# Nanobody mutations against a Roseobacter DUF3775 protein

The target is a DUF3775 domain-containing protein from an uncultured Roseobacter sp.

Target sequence: MLDIAVTKVAQIILYGHEIDRAEAELRGFLETLNEDECHSLIAIMWIGRDSFSADEYSEALETAKREAVTPTADYLIGTPHFADHLEAGLELLGTSASDAEQSLL

Starting nanobody, numbered sequentially along the chain: DVQLVESGGGSVQAGGSLRLSCAASGKTFSILTMGWFRQAPGKEREGVAAGIWSIGSTYYADSVKGRFTVSLDNAENTVYLQMNSLKPEDTALYYCAAVEEAPYNPFSAKSYKYWGQGTQVTVSS

Structure prediction before any mutation:
Amino acid sequence: MLDIAVTKVAQIILYGHEIDRAEAELRGFLETLNEDECHSLIAIMWIGRDSFSADEYSEALETAKREAVTPTADYLIGTPHFADHLEAGLELLGTSASDAEQSLL
Amino acid sequence: DVQLVESGGGSVQAGGSLRLSCAASGKTFSILTMGWFRQAPGKEREGVAAGIWSIGSTYYADSVKGRFTVSLDNAENTVYLQMNSLKPEDTALYYCAAVEEAPYNPFSAKSYKYWGQGTQVTVSS
């Protein structure tokens, strides 16, 4: 079970597709997340990046909790293609990223 | 295909200062994250300072916080480590490291892809 709502992940993805003009908005949004949400978000991205398989979500989550040093916004925004990774991660975890994104437009 | 060249190491008395330089060359120099690591004889390599230049953030290990400062000269694609109030415990081979993305743990050597050959810092009491 994800500790972050899929619609929050979708909003982050949408900001990421326009990062050149939406970085400040994305940073503000990420600052509203609690620690559990942040760790879940990073785990989803790692799965989409193929750093963990989809059946390793619990392991990715524990790694995020243990290894967190860089603030979530700095890390996420500094990761090339993070929005694409999040999209792929949601799909691999059984959620349609497209449907969630469309619900916000 | 990033190359890193450290310089500025040497010997200094306790309480002194040194400034290390790490010049990066290659195709993606403007988006690098650059970190400083050190390894004393018989000890594991440890991260001491890092700059995530894509976002302008810097990070320091507790053992050097307030004494070391990392900075970037973007025009020269060079990062500096200013080391003040040096102690004998700072004696080590200092490495710079780089990666094309922001690391989740900037003090973890596993986060970095490119490494320099190191420069020796010796602090005598």
């Amino acid at each position: 079970m994800l500790d972050i709502a899929v619609t929050k992940v979708a909003q982050i993805i949408l900001y990421g597709h326009e990062i050149d003009r939406a970085e400040a908005e994305l940073r503000g949004f990420l600052e509203t997340l609690n620690e559990d949400e942040c760790h879940s978000l990073i785990a989803i991205m790692w799965i989409g990046r193929d750093s963990f398989s989809a059946d390793e979500y619990s392991e990715a989550l524990e790694t995020a909790k243990r290894e967190a040093v860089t603030p979530t916004a700095d890390y996420l925004i500094g990761t090339p293609h993070f929005a694409d990774h999040l999209e792929a991660g949601l799909e691999l975890l059984g959620t349609s990223a497209s449907d969630a994104e469309q619900s916000l437009l | 295909d990033v190359q890193l060249v450290e310089s500025g190491g040497g010997s200094v008395q306790a309480g002194g200062s040194l400034r290390l330089s790490c010049a990066a060359s290659g195709k993606t120099f403007s988006i690098l994250t650059m970190g400083w690591f050190r390894q004393a004889p018989g000890k594991e390599r440890e991260g001491v300072a890092a700059g995530i230049w894509s976002i302008g953030s810097t990070y320091y290990a507790d053992s050097v916080k307030g004494r070391f400062t990392v900075s970037l000269d973007n025009a020269e694609n060079t990062v500096y480590l200013q080391m003040n109030s040096l102690k004998p415990e700072d004696t080590a081979l200092y490495y710079c490291a780089a990666v094309e993305e922001a690391p989740y743990n900037p003090f973890s050597a596993k986060s970095y892809k490119y490494w320099g050959q190191g420069t020796q810092v010796t602090v005598s009491s």

All structures, and all gains, losses and neutral effects described here, are computed estimates rather than measurements.

## CDR3 and CDR2 around target E67 and D74

Design 1 introduces N105K in CDR3, where the asparagine hydrogen-bonds to target E67 and rests against target V69. Predicted affinity decreases sharply, and the starting sequence remains the parent. No reliable binding pose emerges. Lysine could in principle pair with the glutamate, but it may be too long for a site that suits a short amide.

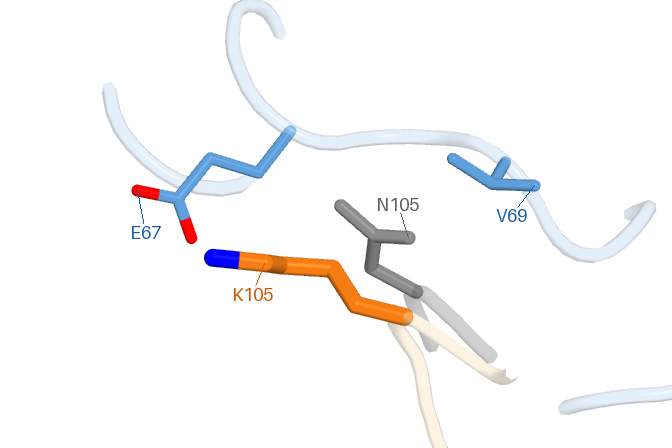
N105K beside target E67 and V69, with the old side chain in gray, the new one in orange and target residues in blue. Each close-up shows one of several predicted models, with close polar atoms joined by dashes; only those that persist from model to model count as bonds in the text.

Design 2 combines S54T+S111N. Binder S54, in CDR2, only grazes target G78, and S111, in CDR3, has no persistent contact. The modelled interface improves, and this becomes the parent sequence. Neither new residue engages the target steadily, and the hydrogen bonds from binder S57 to target D74 and from binder A102 to target G78 disappear. The contacts do not explain the gain, and neither mutation can be credited alone.

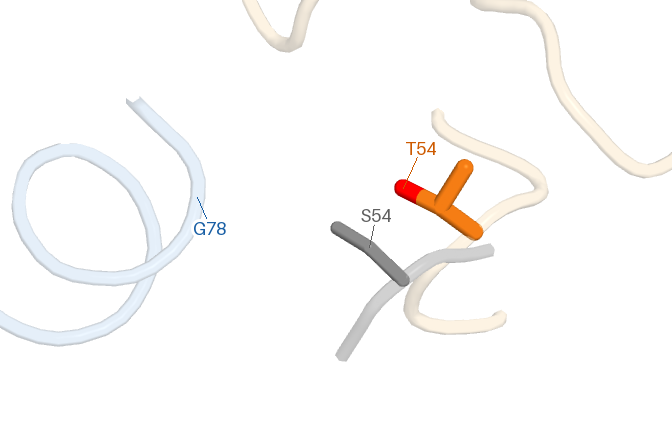
S54T with target G78.

Design 3 tests N105R, replacing the asparagine that bonds to target E67 and lies against E67 and V69. The calculation strongly disfavors it and yields no dependable pose. As with lysine, a long cationic side chain seems a poor substitute, despite the nearby acid.

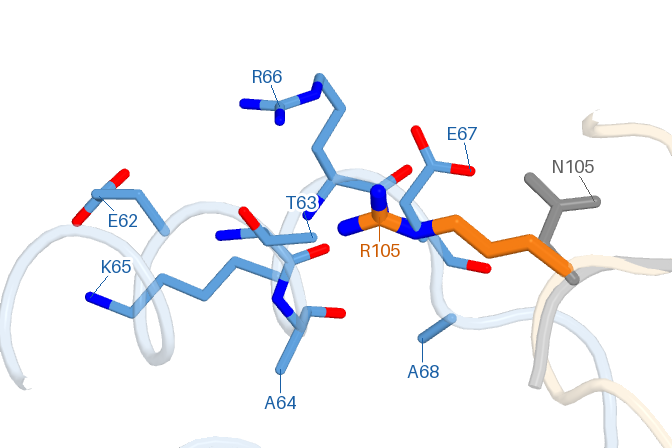
N105R laid onto the parent's pose, with target residues E62 through A68.

Design 4 carries I55K in CDR2, where the isoleucine leans on target D74. The mutation is predicted to be damaging and is not kept. The lysine forms a salt bridge with target E23 but also approaches the positive R27. Repulsion and the lost contact with D74 plausibly outweigh the new ion pair.

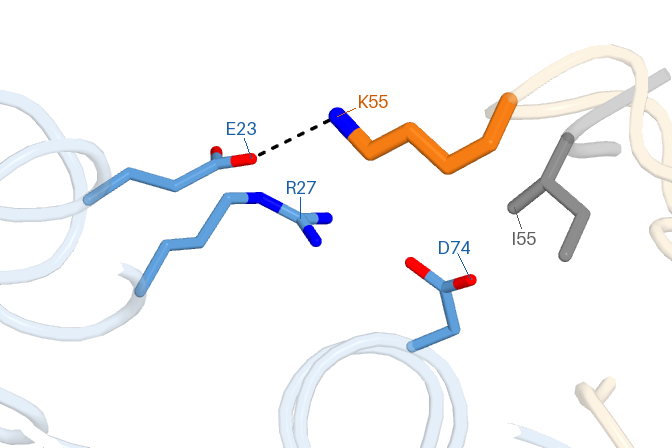
I55K with target E23, R27 and D74.

## The CDR3 loop along target residues 64–75

Design 5 pairs Y104F+P106D. Binder Y104 nestles among target I42, W46, A64, E67, A68 and Y75, and its backbone hydrogen-bonds to target V69 and T70. Binder P106 touches V69. The modelled interface deteriorates severely, and the pair is dropped. With no credible pose, this design alone cannot show which mutation is responsible.

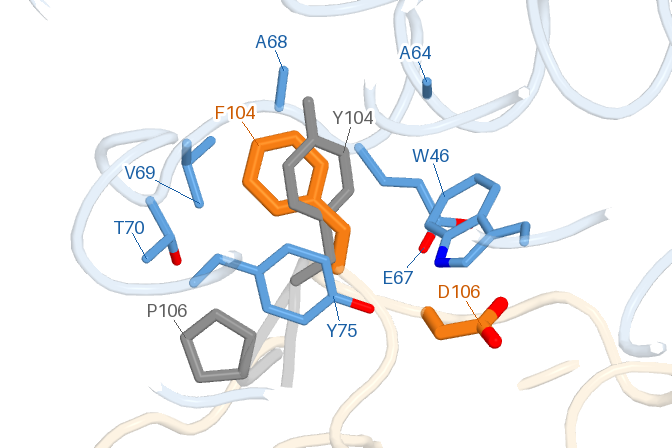
Y104F+P106D with target W46, A64, E67, A68, V69, T70 and Y75.

Design 6 makes Y104F alone, removing only the hydroxyl from the ring in that pocket. Predicted affinity decreases, though less than for the pair, and tyrosine stays. Phenylalanine keeps the same contacts and binder A102 regains its bond to target G78, but binder N105 loses hold of target E67. The hydroxyl may help position the loop. The milder loss also suggests that P106D adds to the damage in design 5.

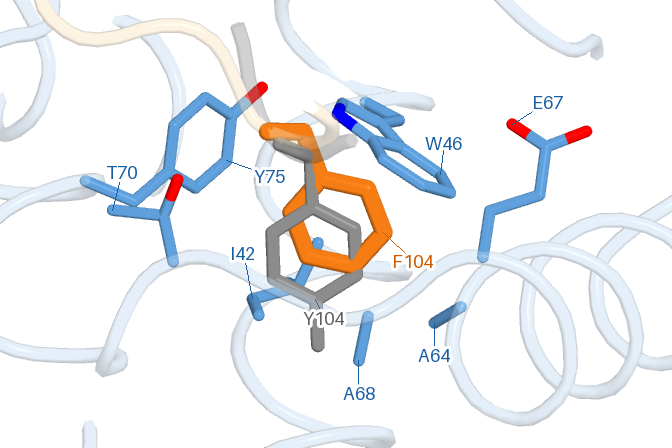
Y104F with target I42, W46, A64, E67, A68, T70 and Y75.

Design 7 introduces P103Y+Y104I, altering both the pocket tyrosine and the preceding proline, whose backbone bonds to target T70. The combination is predicted to be highly damaging and is set aside. The complex has no trustworthy pose. Isoleucine probably cannot fill the space of an aromatic ring, although the tyrosine at 103 could also contribute.

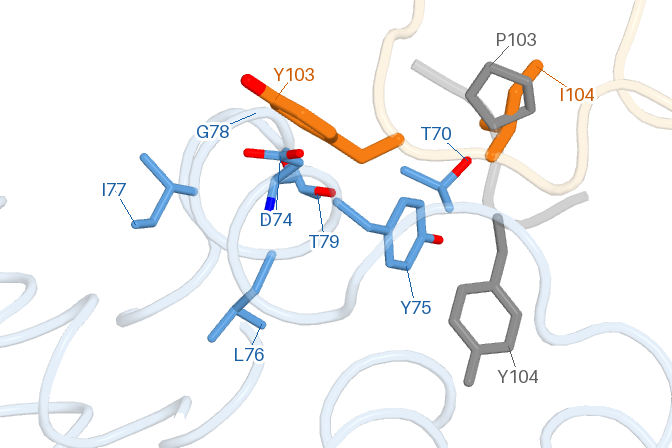
P103Y+Y104I laid onto the parent's pose, with target T70 and D74 through T79.

Design 8 carries F107V, at a phenylalanine whose only target partner is V69. Predicted affinity decreases steeply, so the parent stands. No convincing pose is found. The large ring may be needed to cover V69 or to support the fold of CDR3.

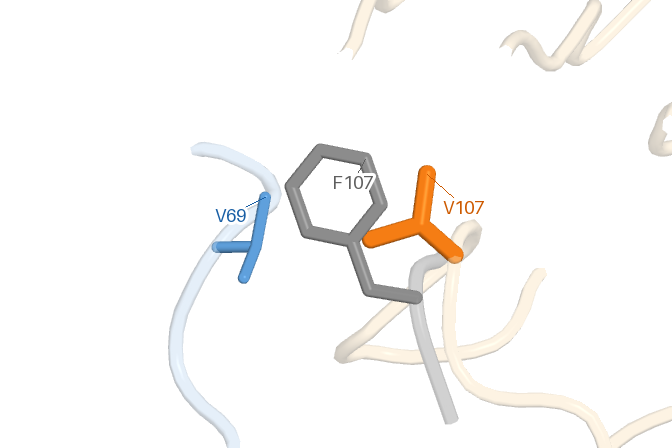
F107V with target V69.

Design 9 tests P106Q, replacing the proline that also lies against target V69. It is strongly disfavored by the calculation and is not retained. Glutamine hydrogen-bonds to the backbone and side chain of target T70, but the V69 contact goes, as does the bond from binder N105 to target E67. Proline's rigid, nonpolar ring appears to be worth more than added polar bonds, which also fits the result with aspartate.

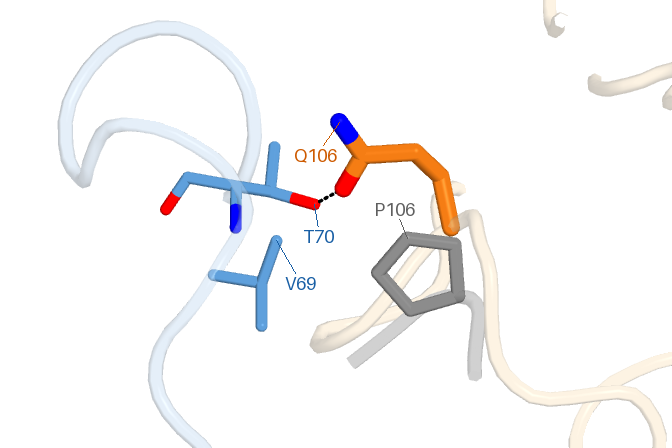
P106Q with target V69 and T70.

Design 10 makes P103L, at the proline that meets target T70 through its backbone. The mutation is predicted to be advantageous and enters the parent sequence. Leucine preserves that bond, while the other changes occur elsewhere. Binder T54 now bonds to the backbone of target G78, and binder L32 and Y59 reach target P80 and T70, respectively. Binder E101 leaves P80, and N105 loses a hydrogen bond to E67. Releasing the proline constraint may let the nanobody settle differently.

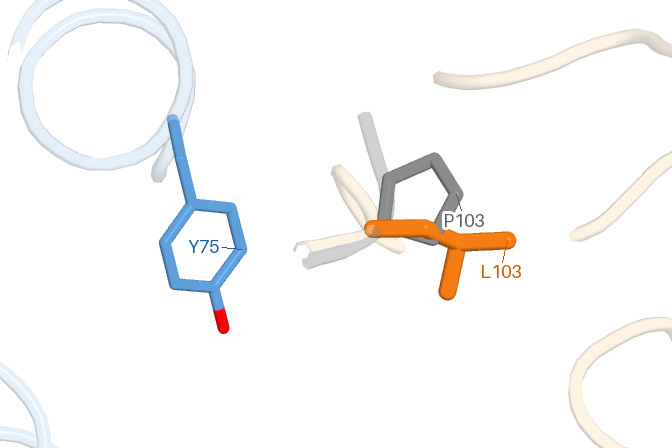
P103L with target Y75.

## CDR1, CDR2 and CDR3 from target E67 to P80

Design 11 combines L32I+S57R. Binder L32, in CDR1, rests on target P80, while S57, in CDR2, makes only marginal contact with target D74. Predicted affinity increases, and both mutations are carried forward. Isoleucine keeps the P80 contact, and arginine lies along D74 and forms a salt bridge with it, despite the proximity of target R27. The ion pair is a plausible source of the gain, but neither mutation is tested separately.

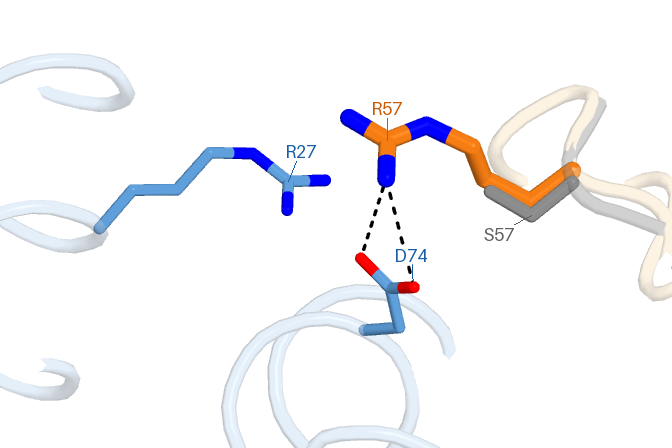
S57R with target R27 and D74.

Design 12 introduces N105Y. In this parent, the asparagine touches target E67 and V69 and shares a backbone hydrogen bond with E67. The modelled interface deteriorates greatly, and asparagine is retained. Tyrosine instead contacts target R66 and A68 and bonds to the backbone of T63, while binder Y104 loses its contacts with A64 and E67 and one bond to T70. Together with the lysine and arginine results, this suggests that large side chains at 105 disturb the seating of the loop.

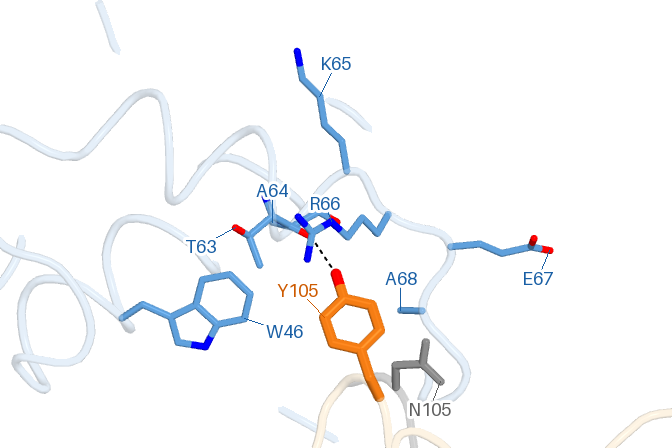
N105Y with target W46 and T63 through A68.

Design 13 carries Y59W in CDR2, where the tyrosine covers target T70, P71 and D74 and hydrogen-bonds to D74. The calculation disfavors it by a wide margin, leaving the parent unchanged. Tryptophan touches the same residues without making the hydrogen bond, and binder I55 loses contact with target I77. An aromatic surface alone seems insufficient without a well-placed hydroxyl.

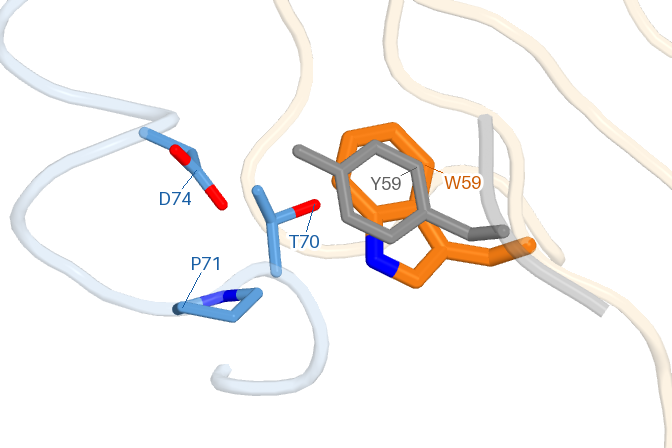
Y59W with target T70, P71 and D74.

Design 14 pairs Y104R+N111Y. By this stage, binder Y104 also hydrogen-bonds to target T72 from its pocket, and binder N111 bonds to target E67. Predicted affinity decreases, and neither mutation is adopted. Arginine keeps the backbone bonds and a bond to T72 but no longer touches target I42, W46 or A64, while Y111 still bonds to E67. Poorer filling of the hydrophobic pocket is the likely cost, although the two effects are not separated.

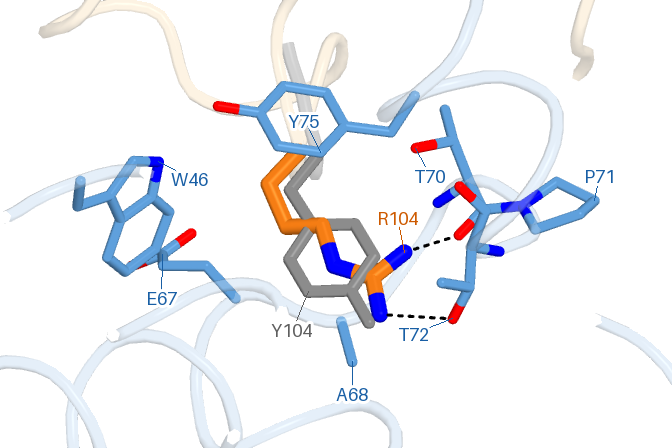
Y104R with target W46, E67, A68, T70, P71, T72 and Y75.

Design 15 tests Y59K, again replacing the ring that spans target T70, P71 and D74. It is predicted to be very damaging and is discarded. Lysine touches only target V69 and forms no salt bridge with D74, and binder T54 loses its bond to target G78. As with tryptophan, the result suggests that this site needs the particular shape and hydrogen bond of tyrosine.

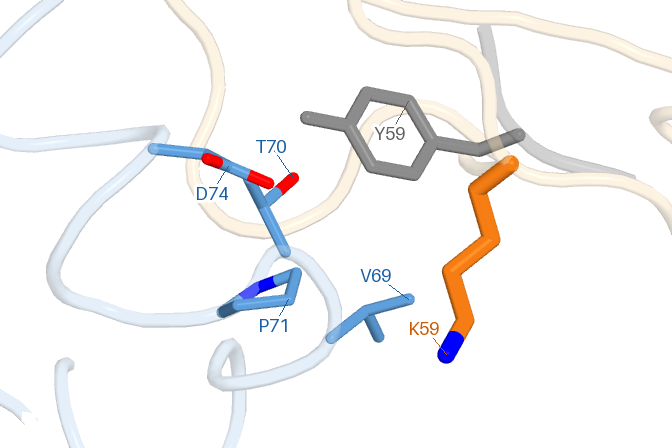
Y59K with target V69, T70, P71 and D74.

Design 16 makes I52L at a CDR2 position with no lasting target contact. The modelled interface improves, and the mutation joins the parent sequence. Leucine only brushes target D74 and G78. Its different branching may fit better beneath the loop, but such faint contacts do not establish a reason.

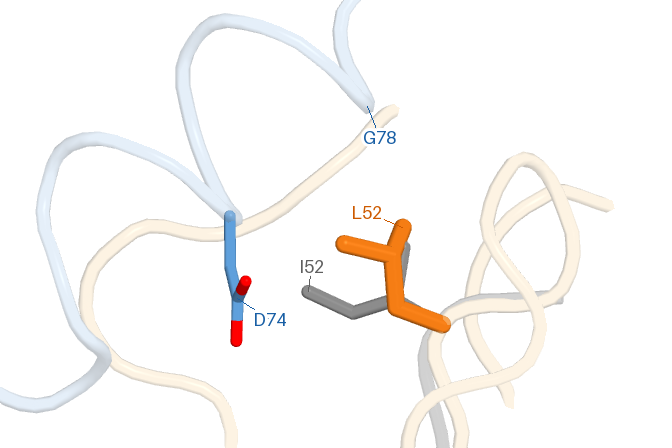
I52L with target D74 and G78.

## The overall interface

Design 16 is the best overall, carrying L32I+I52L+S54T+S57R+P103L+S111N. Its predicted affinity is far higher than that of the starting nanobody, and its interface is modelled with confidence.

Final sequence: DVQLVESGGGSVQAGGSLRLSCAASGKTFSIITMGWFRQAPGKEREGVAAGLWTIGRTYYADSVKGRFTVSLDNAENTVYLQMNSLKPEDTALYYCAAVEEALYNPFSAKNYKYWGQGTQVTVSS

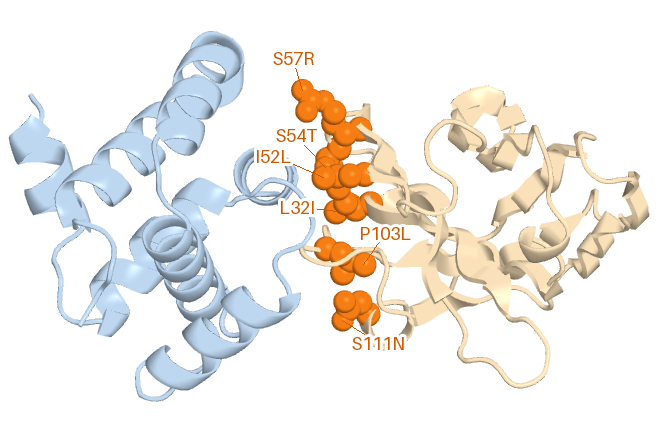
The final complex, with the target in pale blue, the binder in pale orange and side chains that differ from the start as orange spheres.

The predictions favor a CDR3 anchored by tyrosine at binder position 104, with its ring against target I42, W46, A64, A68 and Y75 and its backbone bonded to V69 and T70. Beside it, they favor a compact asparagine at 105, proline at 106 and a large hydrophobic ring at 107, all gathered around target V69. Leucine is preferred to proline at 103. Binder K110 and N111 supply a salt bridge and a hydrogen bond to target E67.

Around target D74, the calculation favors tyrosine at binder 59 for both shape and hydrogen bonding, a hydrophobic isoleucine at 55 and leucine at 52. The best model also has binder R57 paired with D74, T54 bonded to target G78 and I32 against target P80, although each was introduced alongside another mutation.

The predictions argue against long or bulky residues at binder 105, polar replacements at 106, a smaller side chain at 107 and replacing either tyrosine, even with another aromatic residue. They also disfavor lysine at 55, 59 and 105, so a nearby target acid is not reason enough to add a positive charge.